Target, a ferredoxin domain oxidoreductase from Sphingomonadaceae: MVSIESEVAIITADLEVVLGGTDHNLSWSSAHSLVAVMLQADLTPPFSCLVGKCGACLCTLVEGQVSMDHNEVLDDGDIAEGYVLGCQAKPLTPNVKITFD

Starting design, a 93-residue minibinder: GGAAALSEEERERRRRRLIRRFTRWLQRKRREFVRRMRRGEFRGMSRREQLDIVIDEAIRDEGMDRRDPDENYEDMLEVWEGQARSWMAEARR

Co-folded model of the target and the binder:
């Protein structure tokens, strides 16, 4: 049951996210994707499919680390440059900075 | 058989590359598109009508093969719908 132990680890991060030129500070639990936590805060991030296929939720990781549950868009070079699918992203570190700009 | 499998894999690789290029290009154009939305340039247009304009600009700027947008139009529409919704909200502020 290897995947169960990995999947139950909950991390809560202090998130700084830039959207439309405005900085937002949110509490981000790994129970929720980046897009989900932004929607809960009444923000309007870009997204469409929510399953890691379309790329509409593309953003850039500035600080910290995230995982992606599913990714059909970004290659290893994109990830090395800091690109992230916001609808699939979960925090791995206690401080994360992301920009959609 | 095997040729069909490679063709499907090749089509998927091209789709992913197109989506990445288009999405990254859109993000570089944020300020420009928000200004155009504030001026009402897209008023009265459907998302498809908007996308047709946007695709022409992306092809010109990025040197895309026009066959790729034509073959992946619905995927590009998903990207545009998501981005346009977010930018329209920004433009209203």
């Amino acid at each position: 049951m290897v995947s169960i132990e990995s999947e139950v680890a909950i991390i809560t991060a202090d998130l700084e996210v830039v959207l439309g030129g405005t900085d937002h500070n949110l509490s981000w639990s790994s129970a929720h994707s980046l897009v989900a936590v932004m929607l809960q805060a009444d923000l309007t991030p870009p997204f469409s499919c929510l399953v890691g296929k379309c790329g509409a939720c593309l953003c850039t990781l500035v600080e910290g680390q995230v995982s992606m549950d599913h990714n059909e868009v970004l290659d290893d070079g994109d990830i090395a440059e800091g690109y992230v699918l916001g609808c699939q992203a979960k925090p791995l570190t206690p401080n994360v900075k992301i920009t959609f700009d | 058989g095997g040729a069909a499998a490679l063709s499907e894999e090749e089509r998927e690789r091209r789709r992913r590359r197109l989506i990445r290029r288009f999405t990254r290009w859109l993000q570089r154009k944020r300020r420009e598109f928000v200004r155009r939305m504030r001026r009402g340039e897209f008023r009265g247009m459907s998302r498809r009508e908007q996308l047709d304009i946007v695709i022409d600009e992306a092809i010109r700027d990025e040197g895309m093969d026009r066959r790729d947008p034509d073959e992946n139009y619905e995927d590009m529409l998903e990207v545009w719908e998501g981005q346009a919704r977010s930018w329209m909200a920004e433009a209203r502020r």

The site consists mostly of loops. Binder helix 1 runs from an acidic patch on the target (Glu72, Asp75, Asp78), past its strand residues Tyr83 and Leu58, to its Asp101. Binder helix 3 lies against target Gly20, Cys54 and the loop from Thr44 to Ser48.

All structures and effects described here are computed predictions, not measurements. Each design is built on and compared with the reference, the best design so far, which at first is the starting design.

## Design 1: Glu90→Leu

Glu90→Leu is predicted to benefit binding. Both side chains reach from helix 3 to target Gly20. Glycine offers only backbone and no complementary charge, so leucine may suit it by being cheaper to shield from water than a carboxylate. This design becomes the reference.

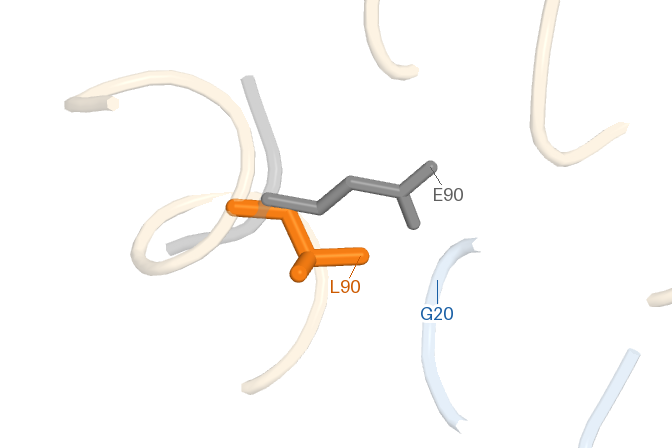
Glu90→Leu beside target Gly20, with the old side chain in gray, the new one in orange and the target in blue. Only one of the repeated predictions is pictured each time, with dashes for its possible hydrogen bonds; the text follows the consensus of the predictions, so the two can differ.

## Design 2: Arg16→Lys/Gln83→Glu/Leu90→Val

Should Arg16→Lys/Gln83→Glu/Leu90→Val be made, recognition of the target is expected to deteriorate sharply. In helix 1, Arg16 rests on target Val73, whereas lysine only grazes it and Glu72. In helix 3, Glu83 sits closer against target Pro46, and Val90 still meets target Gly20. Binder Arg15 also loses its hydrogen bond to the target Glu72 backbone, and binder Arg30 leaves Gly20. No single substitution can be blamed, and none is kept.

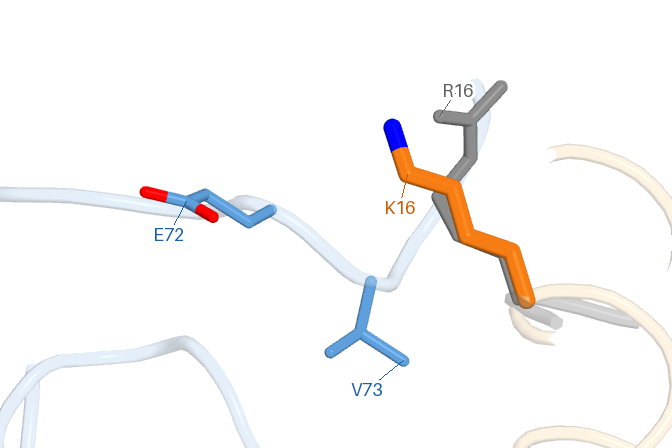
Arg16→Lys with target Glu72 and Val73.

## Design 3: Ser86→His

In the Ser86→His variant, predicted recognition is far poorer than in the reference. Serine, in helix 3, hydrogen-bonds to the target Thr44 backbone and touches Pro46. Histidine keeps both interactions and adds target Leu19 and Pro45, so the contacts do not explain the drop. The reference is unchanged.

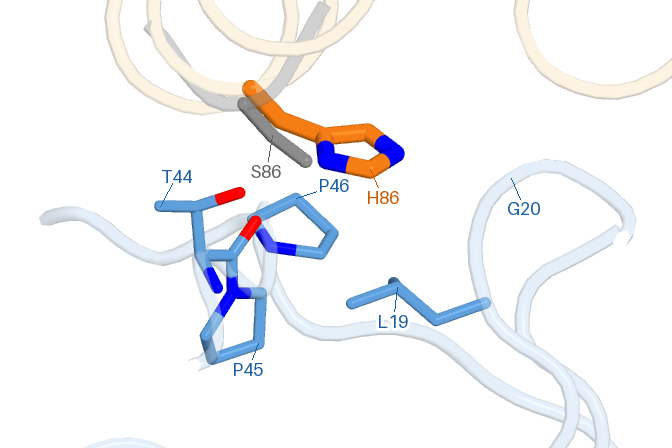
Ser86→His with target Leu19, Thr44, Pro45 and Pro46.

## Design 4: Arg30→Glu

The binder bearing Arg30→Glu is modelled to engage the target less tightly than the reference does. Arg30, in helix 1, lies against target Gly20 and forms a salt bridge with target Asp101. Glutamate gives up both and puts a negative charge near that aspartate, probably turning attraction into repulsion. Arg30 stays.

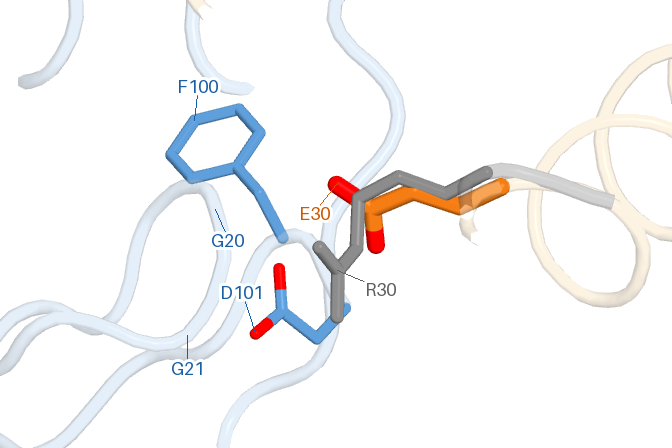
Arg30→Glu with target Gly20 and Asp101.

## Design 5: Leu90→Arg

Leu90→Arg appears strongly detrimental to predicted binding. Arginine hardly meets target Gly20, which leucine covers, and binder Glu78 loses its backbone hydrogen bond to target Ser48. The long, charged side chain may fit poorly enough to unsettle helix 3 further along. Leu90 stays.

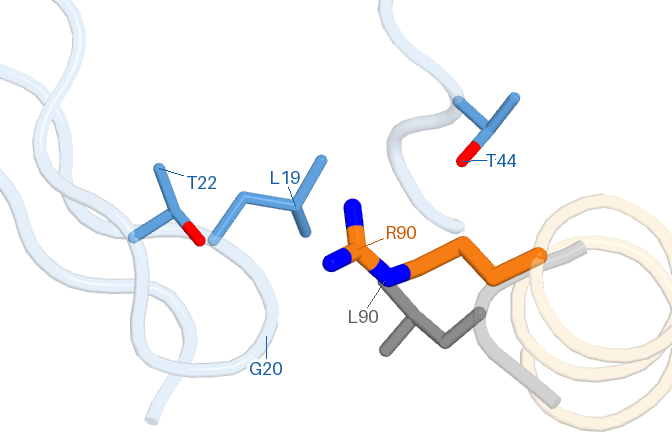
Leu90→Arg with target Leu19, Gly20 and Thr44.

## Design 6: Val79→Phe

Should Val79→Phe be made, recognition is predicted to deteriorate greatly. Valine, in helix 3, only brushes target Cys54, Gly55 and Ala56, while phenylalanine presses on the last two. A plausible reading is that the ring needs more room than this loop leaves, so the added contact amounts to crowding. Val79 is retained.

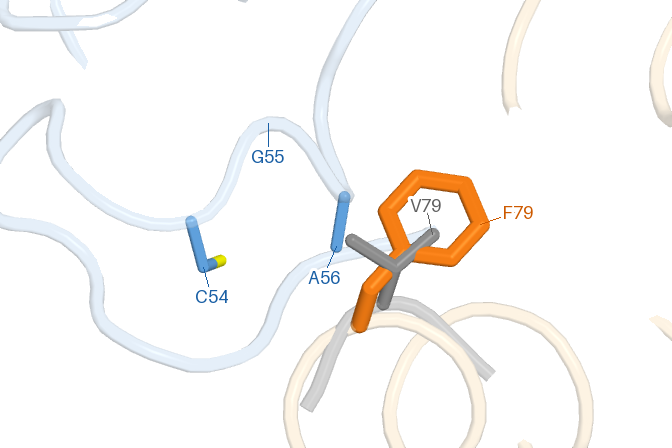
Val79→Phe with target Cys54, Gly55 and Ala56.

## Design 7: Arg20→Gln

In the Arg20→Gln variant, computed recognition is poorer than in the reference. Arg20, in helix 1, forms salt bridges with target Asp75 and Asp78. Glutamine still lies against target Leu74 and Asp78, and hydrogen-bonds to Asp78 and the Val73 backbone, but these neutral bonds seem not to replace charge pairing at an acidic patch. The backbone bond from binder Glu78 to target Ser48 also disappears. Arg20 stays.

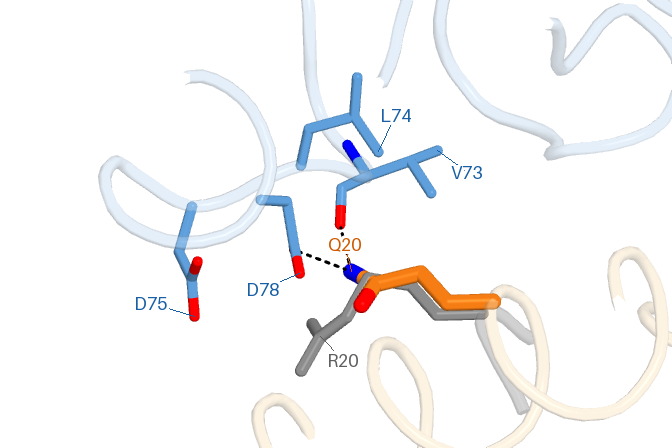
Arg20→Gln with target Val73, Leu74, Asp75 and Asp78.

## Design 8: Thr23→Val/Pro69→Val/Gln83→His

The binder bearing Thr23→Val/Pro69→Val/Gln83→His is expected to engage the target about as tightly as the reference does. In helix 1, Val23 sits on target Leu58 just as the similarly shaped threonine does. In helix 3, neither residue at position 69 makes lasting target contact. His83 lies against target Pro46 and Ala56, where glutamine only skims Pro46, but the set brings no net gain and is not carried forward.

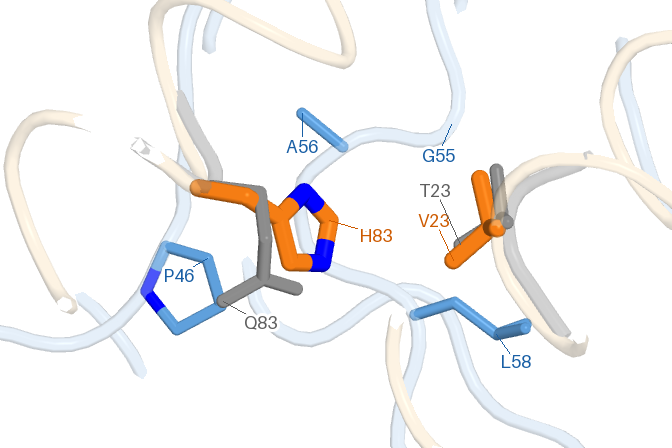
Thr23→Val/Gln83→His with target Pro46, Ala56 and Leu58.

## Design 9: Gln83→His/Ser86→His/Trp87→Phe

Gln83→His/Ser86→His/Trp87→Phe is predicted to benefit binding. All three lie in helix 3. His83 again settles on target Pro46 and Ala56. His86 adds target Leu19 while keeping serine's contact with Pro46 and its bond to the Thr44 backbone. Neither Trp87 nor Phe87 touches the target consistently.

Ser86→His alone is strongly unfavorable in design 3, so its effect seems to depend on its neighbors. The smaller ring at 87 might make room for the histidines, but no design isolates it. All three substitutions join Leu90 in the new reference.

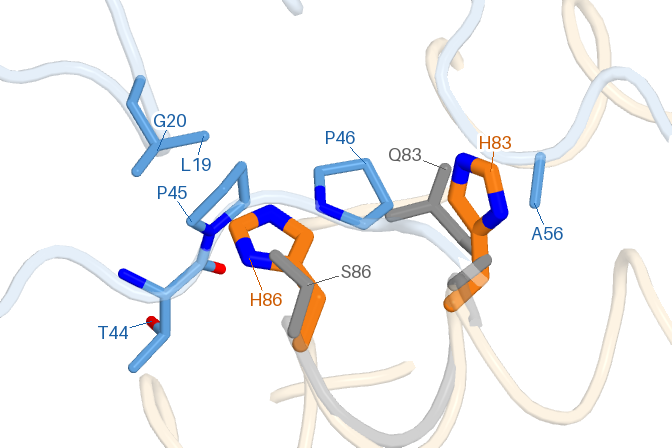
Gln83→His/Ser86→His with target Leu19, Thr44, Pro46 and Ala56.

## Design 10: Gln27→Met

Should Gln27→Met be made, predicted recognition continues essentially unaltered. Glutamine, in helix 1, hydrogen-bonds to the target Leu58 backbone, whereas methionine nestles against target Leu58 and Phe100. Nonpolar contact apparently makes up for the lost bond. The reference keeps Gln27.

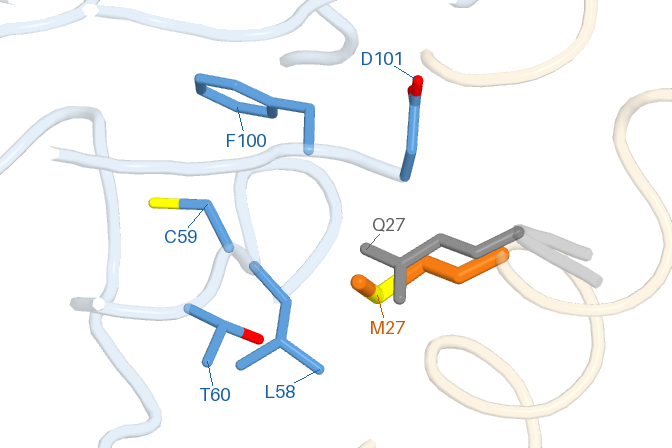
Gln27→Met with target Leu58 and Phe100.

## Design 11: Glu12→Gln/Glu81→Pro/Leu90→Gln

In the Glu12→Gln/Glu81→Pro/Leu90→Gln variant, modelled recognition is much poorer than in the reference. Position 12, in helix 1, loses a faint contact with target Glu72, position 81 stays at the fringe of target Ser48, and Gln90 largely withdraws from target Gly20. Proline lacks the backbone NH that a helix uses for hydrogen bonding, so it may distort helix 3. That cannot be separated from the loss of leucine, and the set is dropped.

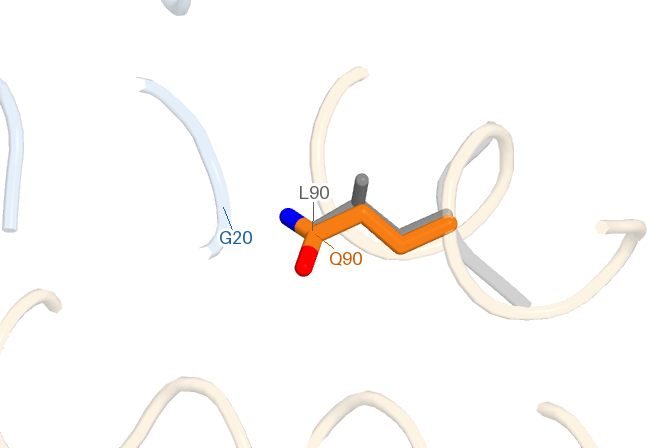
Leu90→Gln with target Gly20.

## Design 12: Leu90→Trp

The binder bearing Leu90→Trp is predicted to engage the target far less tightly than the reference does. Tryptophan still covers target Gly20, but binder Arg30 loses its salt bridge to target Asp101, binder Val79 leaves target Ala56, and binder Gly82 loses its backbone bond to target Ser48. The bulky ring probably shifts how the binder sits, suggesting that hydrophobicity alone is not enough here. Leu90 is retained.

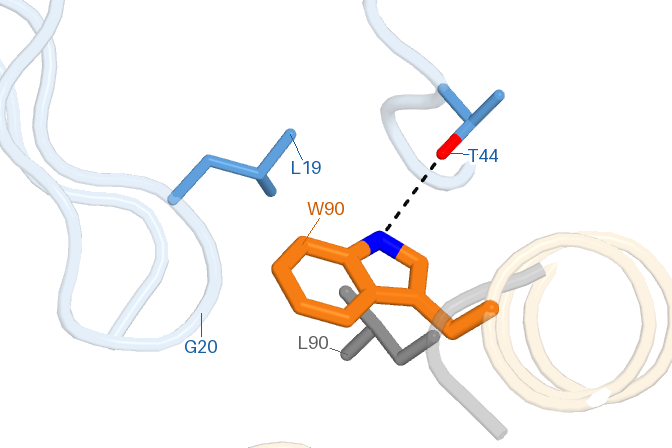
Leu90→Trp with target Leu19, Gly20 and Thr44.

## Design 13: His86→Tyr

His86→Tyr appears inconsequential for predicted binding. Both rings lie on target Leu19 and Pro46, and the hydrogen bond moves from the backbone of target Thr44 to that of Gly20. Meanwhile, binder Arg20 trades contact with target Tyr83 for Leu74. With these neighbors, either polar ring seems to serve. His86 stays.

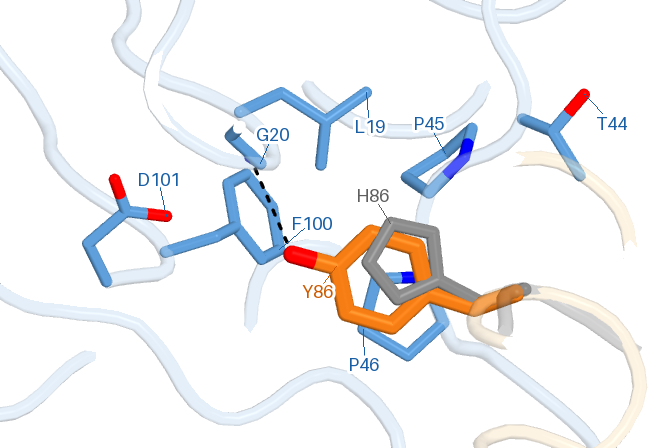
His86→Tyr with target Leu19, Gly20, Thr44 and Pro46.

## Design 14: Arg16→Pro/Arg30→Tyr/Gly82→Asp

Should Arg16→Pro/Arg30→Tyr/Gly82→Asp be made, recognition is expected to deteriorate severely. The variant cannot be placed reliably on the target, so its contacts are unknown. In the reference, Arg16 rests on target Glu72 and Val73, Arg30 holds target Gly20 and Asp101, and the Gly82 backbone bonds to target Ser48. Proline could disrupt helix 1, tyrosine cannot form the salt bridge, and aspartate could crowd the close approach of helix 3. Any of these may contribute, and none is kept.

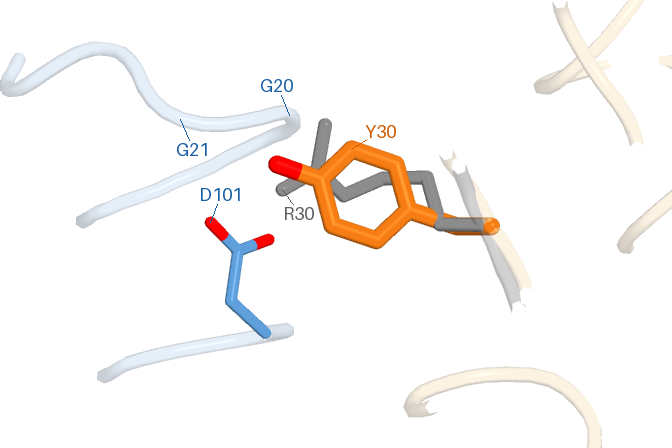
Arg30→Tyr, laid onto the reference's pose, with target Gly20, Gly21 and Asp101.

## Design 15: Ser7→Arg/His86→Ser/Leu90→Glu

In the Ser7→Arg/His86→Ser/Leu90→Glu variant, computed recognition roughly equals that of the reference. Binder position 7, in a loop, has no stable target contact either way. Ser86 keeps target Thr44 and Pro46 but gives up Leu19, and Glu90 comes away from target Gly20. Binder Arg30 exchanges target Gly20 and Asp101 for Leu19, binder Ile19 leaves target Val73, and binder Glu78 gains contact with target Ser48.

The contacts do not readily explain the tie, which suggests that His86 and Leu90 are not indispensable in this background. The reference is unchanged.

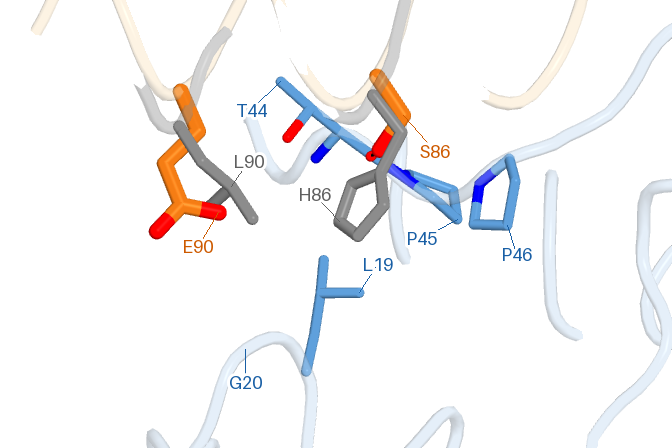
His86→Ser/Leu90→Glu with target Leu19, Gly20, Thr44 and Pro46.

## Design 16: Arg16→Phe/Arg20→Lys/Arg30→Leu

The binder bearing Arg16→Phe/Arg20→Lys/Arg30→Leu is modelled to engage the target much less tightly than the reference does. Phe16 preserves contact with target Glu72 and Val73. Lys20 keeps the salt bridge to target Asp78 but moves from Tyr83 to Leu74. Leu30 still touches target Gly20, without the bond to its backbone or the Asp101 salt bridge. Binder Arg15 and Arg24 lose hydrogen bonds to target Glu72 and Tyr83, respectively, and binder Ile19 leaves target Val73. Reduced positive charge may loosen helix 1 on this acidic surface, though the individual effects are unresolved. The set is dropped.

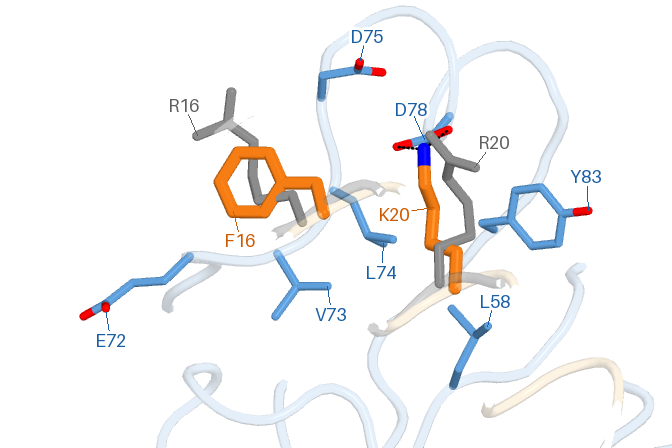
Arg16→Phe/Arg20→Lys with target Glu72, Val73, Leu74, Asp78 and Tyr83.

## What the predictions favor

The best overall is design 9, which carries Gln83→His/Ser86→His/Trp87→Phe/Glu90→Leu. Its interface is confidently modelled, and it is predicted to bind better than the starting design.

Final sequence: GGAAALSEEERERRRRRLIRRFTRWLQRKRREFVRRMRRGEFRGMSRREQLDIVIDEAIRDEGMDRRDPDENYEDMLEVWEGHARHFMALARR

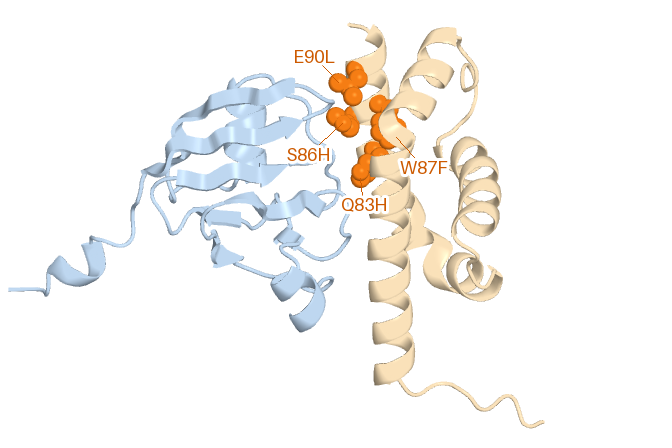
The final complex, with the target in pale blue, the binder in pale orange and side chains that differ from the start as orange spheres.

On helix 1, the predictions favor positive charge facing the target's acids, particularly Arg20 at target Asp78 and Arg30 at target Asp101. Binder Arg15, Arg16 and Ile19 cover target Glu72 and Val73, while binder Thr23, Arg24 and Gln27 cover target Leu58 and Tyr83. Position 27 also accepts methionine.

On helix 3, they favor a close fit to the target's loops, with compact Val79 beside target Ala56 and backbone bonds from Glu78 and Gly82 to target Ser48. Binder Arg85 and Ala89 meet target Phe47 and Thr44. His83 and His86, both on target Pro46, are favored as a set with Phe87, and tyrosine can then serve at 86. Against target Gly20, medium-sized, nonpolar Leu90 does best among single substitutions, although glutamate is tolerated in one combination.

The predictions disfavor removing or reversing the charges at binder positions 20 and 30, placing a bulky ring at 79, putting arginine or tryptophan at 90, and introducing His86 alone. Proline in the contacting stretches of either helix is also suspect, though it appears only alongside other substitutions.